Substitutions in a nanobody against a DUF1858 domain-containing protein

The starting design was a 124-residue nanobody (VHH) that sat against a DUF1858 domain-containing protein from Calditrichota, mainly through its CDR2 and CDR3 loops. The target sequence may be just one domain of that protein. All structures and binding effects described here are computational predictions, not measurements. Numbering is sequential along each chain and follows no antibody scheme.

Target: MKKQYNSTKKGYTMKITANMLIEDIVEQFPETIRPMQEMGVQCMVCGEPVWGTLEEKVKEKGMDNLEEIVQRLNDVVKNKEHVTEKGI

Starting nanobody: QVQLVESGGGLVQAGDSLRLACAASGITFGISAMGWFRQAPGKEREYIARITAIKGRAYYADSVKGRYTISRDNAKNTAYLQMNSLKPEDTANYYCAARELGAKVSAKNIWPYWGQGTQVTVSS

Predicted structure:
Amino acid sequence: MKKQYNSTKKGYTMKITANMLIEDIVEQFPETIRPMQEMGVQCMVCGEPVWGTLEEKVKEKGMDNLEEIVQRLNDVVKNKEHVTEKGI
Amino acid sequence: QVQLVESGGGLVQAGDSLRLACAASGITFGISAMGWFRQAPGKEREYIARITAIKGRAYYADSVKGRYTISRDNAKNTAYLQMNSLKPEDTANYYCAARELGAKVSAKNIWPYWGQGTQVTVSS
Repeated sequence: MKKQYNSTKKGYTMKITANMLIEDIVEQFPETIRPMQEMGVQCMVCGEPVWGTLEEKVKEKGMDNLEEIVQRLNDVVKNKEHVTEKGI
Repeated sequence: QVQLVESGGGLVQAGDSLRLACAASGITFGISAMGWFRQAPGKEREYIARITAIKGRAYYADSVKGRYTISRDNAKNTAYLQMNSLKPEDTANYYCAARELGAKVSAKNIWPYWGQGTQVTVSS
């Protein structure tokens, strides 16, 4: 069952939001690069992060699943934290 | 209040080097991306370089690749632009810009904070 996120909810804060720059997302969370590409969100060109926000890039592709993309990227980040914690 | 103050501009000859500094206050510098831009008279502002907040990765416009180096000193809250092999076409007012990681931005305002500029003039 998919959790419902609300970035304004008290006590729960998403690490990635739609209005963040792609550059900032991939610098903080390089684990998001491959998932973004798999979902059709271009994040890197010639080894350089693209200009623009996540929302802008999703809209450029004519995609209507921005909320799902944001949620999946936050899930990727959360899962990486758990794996890293266990591996130590 | 955020303040960005550029320094190090001046008059130099073609082939010379020059180092610009951008001293920042009123932001959390360690989570701020820093950028350099320039504007020649009668031209639109041109992106030059940027350095990212956390990992300090540097990116450059093609027009300056291999000649300019951006760097940062988080202990001094300062970003630098080392400019080598200067050409007369590098003559411009050079601006520093900043954004804090996680700040709300829009397509029209990716860089909310700007300095007032420092003039670089390269004579032939």

The nanobody faced an acidic helix carrying target Glu23, Asp24 and Glu27. Binder Arg50 and Arg99 formed salt bridges there, and the CDR2 tip hydrogen-bonded to target Glu27. Alongside, binder Tyr47, Val105 and Ile110 covered a hydrophobic patch made of target Leu21 and Trp51. Each candidate was built on, and compared with, the best design so far, called the baseline.

The first candidate combined I54L and E100R. Binder Ile54, in CDR2, had made a backbone hydrogen bond to target Glu27, while Glu100, in CDR3, had no stable contact. It ranked higher and became the baseline. Leu54 kept the bond and also rested against Glu27, and Arg100 grazed target Asp24. Swapping a negative charge for a positive one plausibly suited the acidic surface, though either substitution could have contributed.

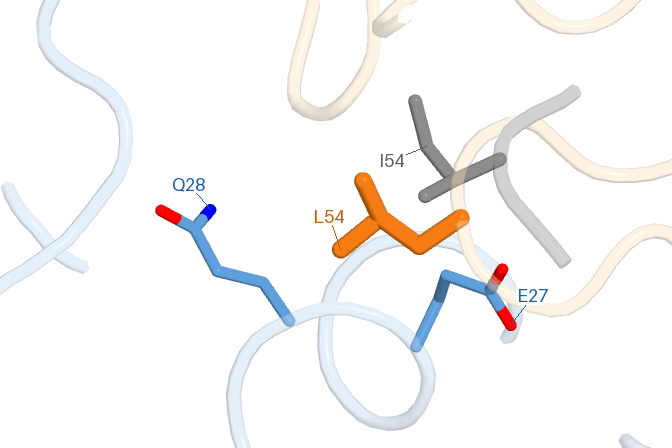
I54L beside target Glu27 and Gln28, with the old side chain in gray, the new one in orange and target residues in blue. Each close-up shows one of several predicted models, with close polar atoms joined by dashes; only those that persist from model to model count as bonds in the text.

R50F and T52D came next, both in CDR2. Binder Arg50 had bridged to target Glu23 and leaned on Trp51, and Thr52 had hydrogen-bonded to target Glu27. The pair was predicted to be very harmful, and no reliable complex emerged. Removing a positive charge and adding a negative one beside these glutamates probably turned attraction into repulsion.

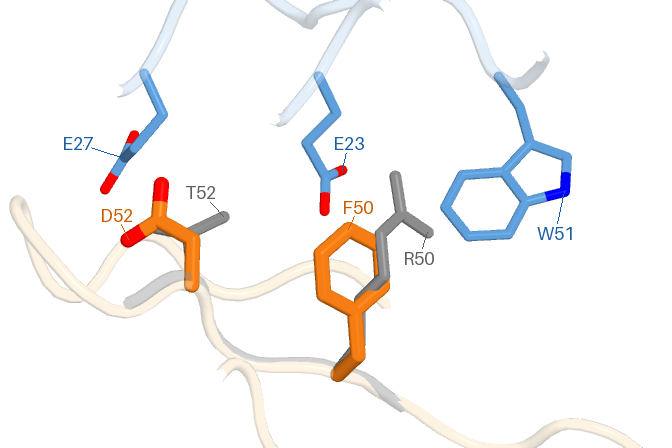
R50F and T52D, overlaid on the earlier pose, with target Glu23, Glu27 and Trp51.

In CDR3, K104E was paired with S106T. Binder Lys104 had lain against target Asn19, and Ser106 had no lasting contact. This candidate outperformed the baseline in silico and replaced it. Glu104 stayed against Asn19 and gained a hydrogen bond to target Thr17, while Thr106 made no steady contact. The new bond is the likelier explanation, at a polar loop away from the acidic helix. Elsewhere, binder Ala53 gained a backbone bond to target Glu27, and Leu54 reached target Val83.

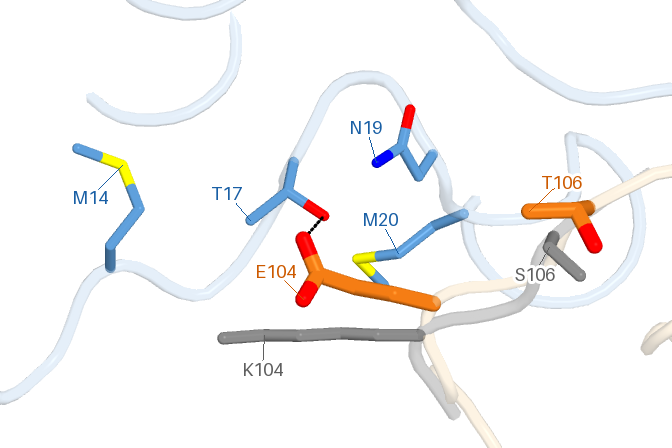
K104E and S106T with target Met14, Thr17, Asn19 and Met20.

A53K and I110W changed that backbone-bonded alanine and the CDR3 isoleucine touching target Trp51. The candidate ranked far lower, with no dependable pose. Either larger side chain may have crowded the interface.

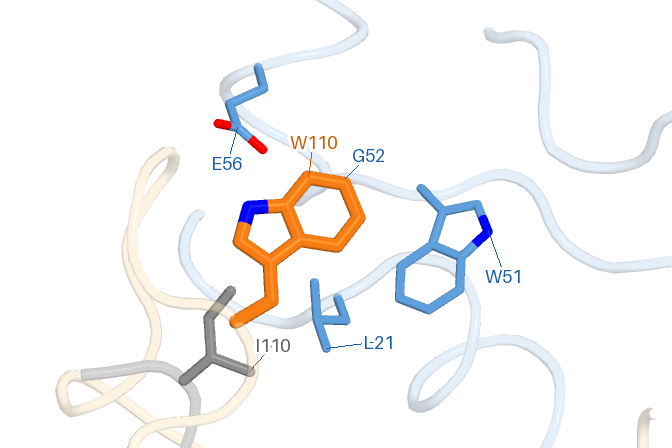
I110W with target Leu21, Trp51, Gly52 and Glu56.

T52N and L54E altered two binder residues hydrogen-bonded to target Glu27, with Thr52 also touching target Glu23 and Leu54 target Val83. Binding was predicted to be much weaker. The nanobody shifted, Asn52 bonded to Glu23 instead, and Glu54 only skimmed target Glu27 and Gln28. Binder Ala53 and Lys55 lost their backbone bonds too. A carboxylate so near Glu27 may have pushed the loop away.

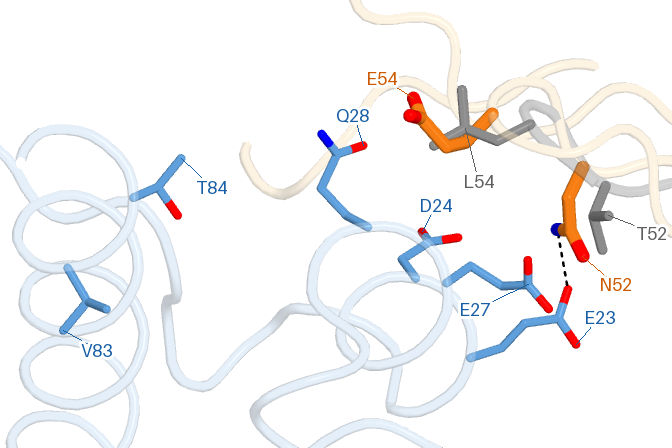
L54E and T52N with target Glu23, Asp24, Glu27, Gln28, Val83 and Thr84.

Another candidate carried I31T and G102R. Binder Ile31, in CDR1, had brushed target Thr84, and Gly102, in CDR3, had a backbone bond to target Asp24. It underperformed badly in silico. Thr31 met target Val83, while Arg102 gave up Asp24 and bonded to the backbone of target Met14 and Lys15. Despite these new contacts, a side chain at 102 may have disturbed a turn that suited glycine.

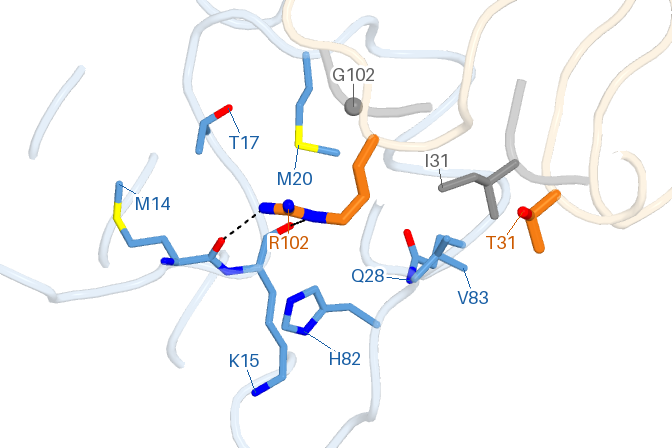
G102R and I31T with target Met14, Lys15, Thr17, Met20, Gln28, His82 and Val83.

A53R and G102V enlarged two small binder residues whose backbones had bonded to target Glu27 and Asp24, respectively. Together they were predicted to be strongly harmful. The pose moved, with Arg53 bridging to Asp24 and Val102 lying against target Asn19 and Leu21. Both original bonds disappeared, suggesting that a new salt bridge could not make up for the displaced loops.

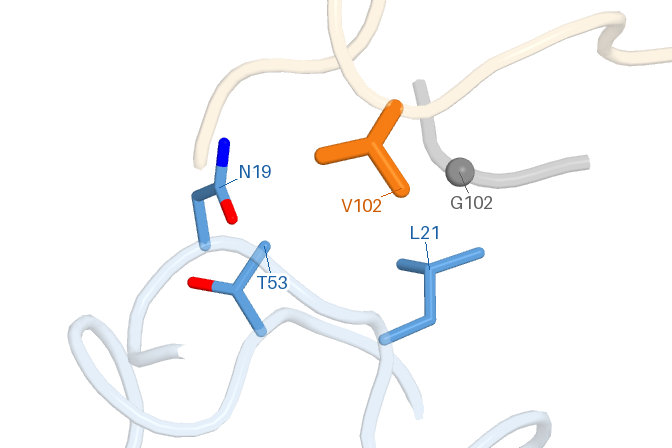
G102V with target Asn19, Leu21 and Thr53, the old binder overlaid on the new pose.

R99V and I110T were both in CDR3. Binder Arg99 had bridged to target Glu23 and Asp24 while lying across Leu21, and Ile110 had touched target Trp51. The result ranked far below the baseline and could not be placed with confidence. Valine cannot pair with acids, and threonine offers less hydrophobic surface, so both were plausible causes.

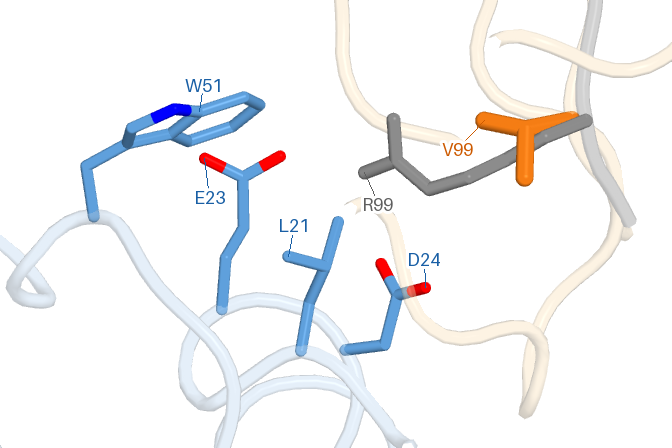
R99V, overlaid on the earlier pose, with target Leu21, Glu23, Asp24 and Trp51.

A53F and G102A returned to the two small residues bonded to target Glu27 and Asp24. This candidate was predicted to bind far more weakly. In a shifted pose, Phe53 had no stable contact, Ala102 bonded through its backbone to target Asn19, and binder Leu101 came off the acidic helix. Crowding at either position could account for the movement.

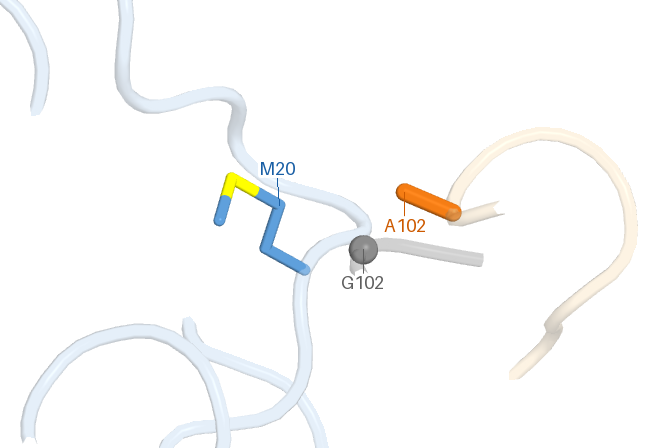
G102A with target Met20, the old binder overlaid on the new pose.

R100I and E104L removed two charges from CDR3. Binder Arg100 had grazed target Asp24, and Glu104 had bonded to target Thr17 and touched Asn19. The ranking fell sharply. Ile100 found no steady partner, and Leu104 only brushed Asn19. The lost hydrogen bond and the lost positive charge may both have mattered.

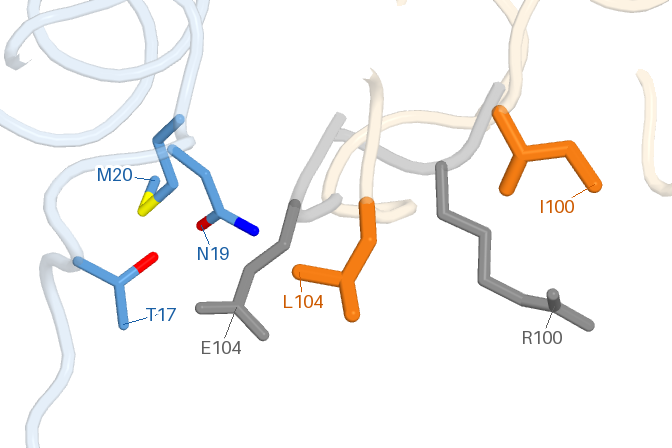
E104L and R100I with target Thr17, Asn19 and Met20.

L54M and V105I were conservative substitutions. Binder Leu54 had contacted target Glu27 and Val83, while Val105 had covered target Leu21 and shared a backbone hydrogen bond with Asn19. The pair ranked lower. Ile105 preserved valine's contacts, but Met54 held only Glu27, and binder Leu101 and Gly102 loosened from the helix. Leucine's branched shape may have fitted this spot better.

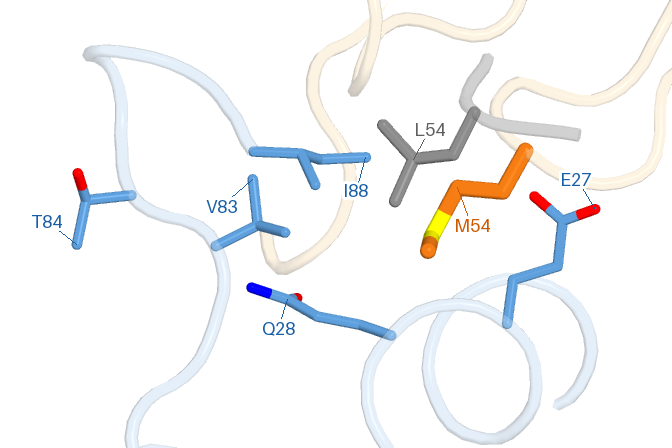
L54M with target Glu27, Gln28, Val83, Thr84 and Ile88.

I31A and Y59F trimmed the isoleucine near target Thr84 and a CDR2 tyrosine resting on target Glu48. They were predicted to be harmless but brought no gain, so the baseline stayed. Ala31 made no stable contact, and Phe59 still met Glu48. Neither the light CDR1 contact nor the tyrosine hydroxyl appeared essential.

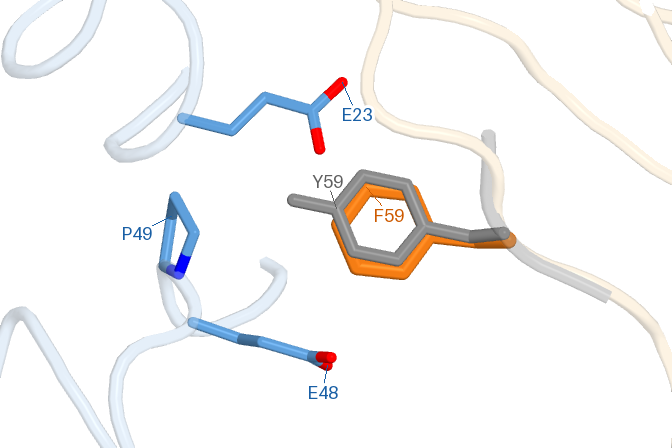
Y59F with target Glu23, Glu48 and Pro49.

I31D and R50I replaced the same isoleucine and the arginine that had contacted target Glu23 and Trp51. The candidate fell well short of the baseline in silico. Asp31 made no lasting contact. Ile50 still touched Trp51, but its salt bridge was gone, as was the one from binder Arg99 to Glu23. Hydrophobic contact alone seemed insufficient at 50, although the added acid may also have hurt.

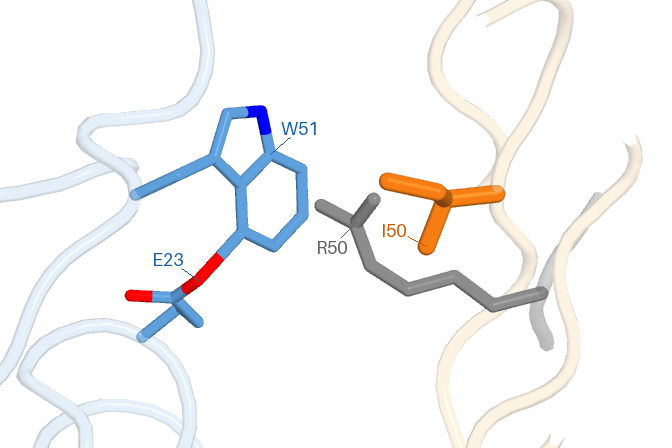
R50I with target Glu23 and Trp51.

I31L was then combined with A107P. Binder Ile31 had only brushed target Thr84, and Ala107, in CDR3, had no steady contact in this baseline. The candidate was predicted to bind more tightly and was carried forward. Leu31 settled against target Val83, Thr84 and Glu85, while Pro107 lightly met target Glu56. Leucine apparently reached this loop better than isoleucine had, and proline may have stiffened CDR3.

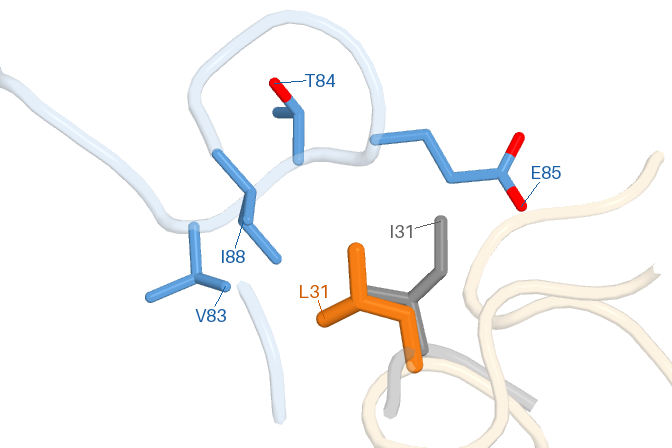
I31L with target Val83, Thr84, Glu85 and Ile88.

R99M and A103V changed the arginine bridging target Glu23 and Asp24 and a CDR3 alanine skirting target Asn19, Met20 and Asp24. The predicted harm was severe, and no trustworthy pose was found. Methionine keeps much of arginine's length without its charge, which again pointed to the salt bridges, though valine could also have crowded the loop.

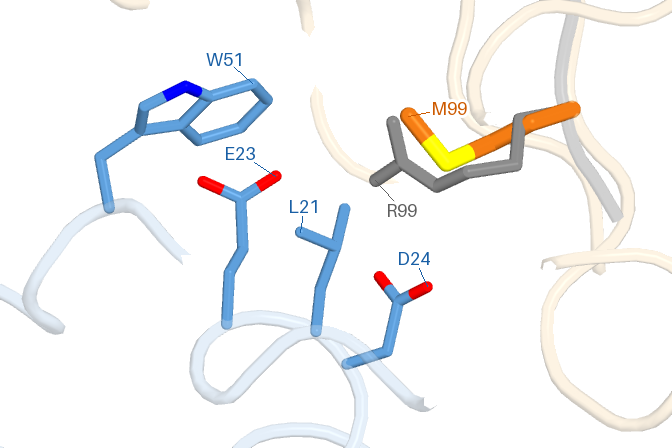
R99M, overlaid on the earlier pose, with target Leu21, Glu23, Asp24 and Trp51.

G30S and R57S involved a CDR1 glycine with no stable contact and a CDR2 arginine that by now bridged to target Glu48. The ranking was essentially unchanged, and the baseline was kept. Neither serine engaged the target, and binder Tyr59 lost a hydrogen bond it had formed to Glu48. These peripheral interactions probably contributed little.

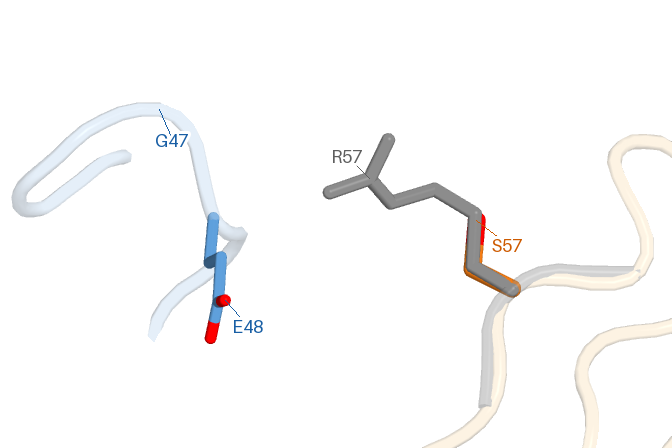
R57S with target Gly47 and Glu48.

K55H and V105Y followed. Binder Lys55 had a backbone bond to target Glu27, and Val105 had contacted target Asn19 and Leu21. This candidate ranked much lower. Both new residues kept those contacts, and His55 added a bond to Glu27, although binder Ala53 lost its own. The contacts do not readily explain so large a drop.

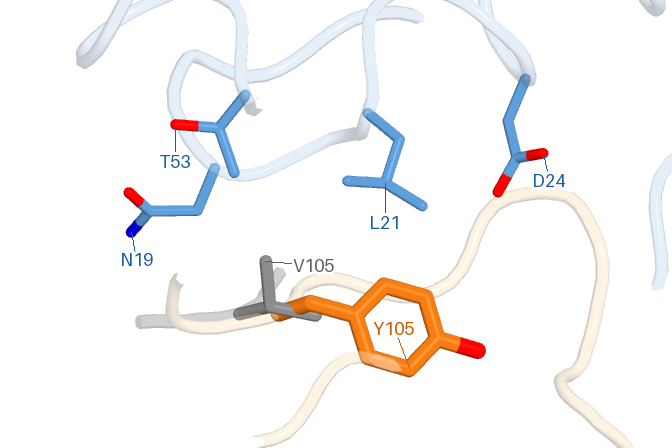
V105Y with target Asn19, Leu21, Asp24 and Thr53.

L54E was paired with E104D, changing the leucine against target Glu27 and Val83 and the glutamate against target Thr17 and Asn19. Much weaker binding was predicted. Asp104 kept the hydrogen bond to Thr17, but Glu54 hardly reached Glu27, and CDR1 lost contacts with target Val83, Thr84 and Glu85. As before, repulsion at 54 was the likelier cause.

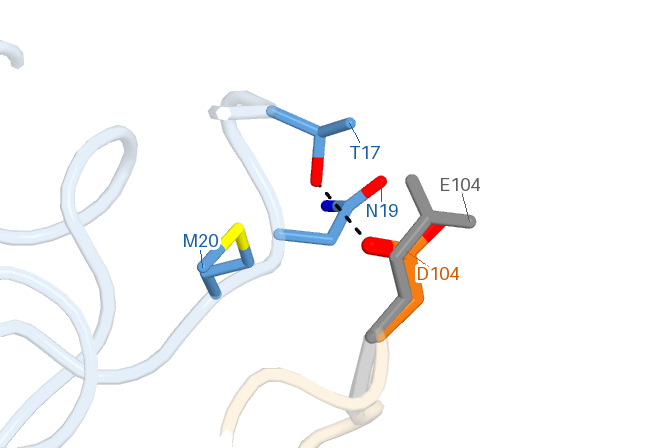
E104D with target Thr17, Asn19 and Met20.

A53Y and Y59F altered the alanine bonded to target Glu27 and the tyrosine bonded to target Glu48. The candidate underperformed by a wide margin in silico. Tyr53 bonded to the backbone of target Glu27 and Gln28, but binder Thr52 and Leu54 lost their bonds to Glu27, and Phe59 slid to target Pro49. Since Y59F had been tolerated earlier, bulk at 53 was the stronger suspect.

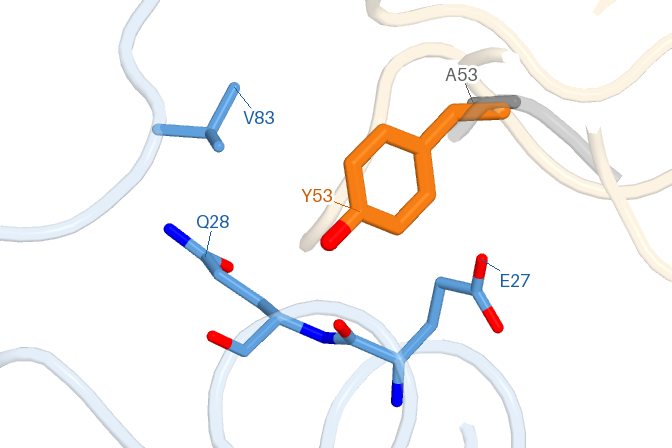
A53Y with target Glu27, Gln28 and Val83.

The best design overall was the I31L and A107P candidate, which also inherited I54L, E100R, K104E and S106T. It ranked far higher than the start and had a confidently predicted interface, in which binder Arg100 now bridged to target Glu85.

Final nanobody: QVQLVESGGGLVQAGDSLRLACAASGITFGLSAMGWFRQAPGKEREYIARITALKGRAYYADSVKGRYTISRDNAKNTAYLQMNSLKPEDTANYYCAARRLGAEVTPKNIWPYWGQGTQVTVSS

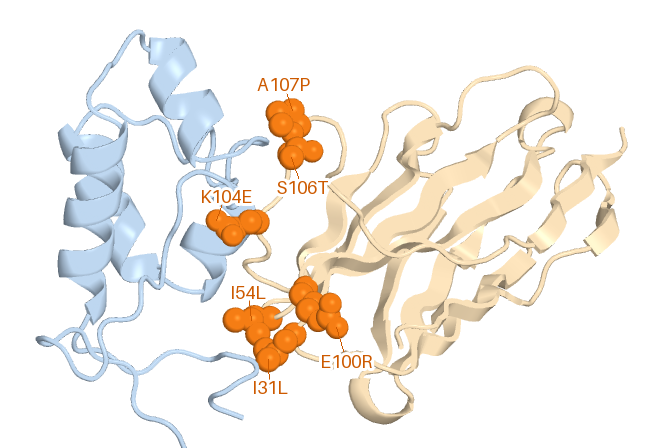
The final complex, with the target in pale blue, the binder in pale orange and side chains that differ from the start as orange spheres.

Because substitutions came in pairs, individual preferences remain inferences. The predictions favor arginines at binder positions 50 and 99 to meet target Glu23 and Asp24, and a CDR2 tip, from Thr52 to Lys55, hydrogen-bonded to target Glu27. They favor small residues at Ala53 and Gly102, and the aliphatic Val105 and Ile110 over target Leu21 and Trp51. Around that core, they favor leucines at 31 and 54 near target Val83, arginine at 100, and glutamate at 104 facing target Thr17. Binder positions 30, 57 and 59 appeared more forgiving. The changes to avoid, on these predictions, are acids at the CDR2 tip, bulk at 53 or 102, and loss of either central arginine.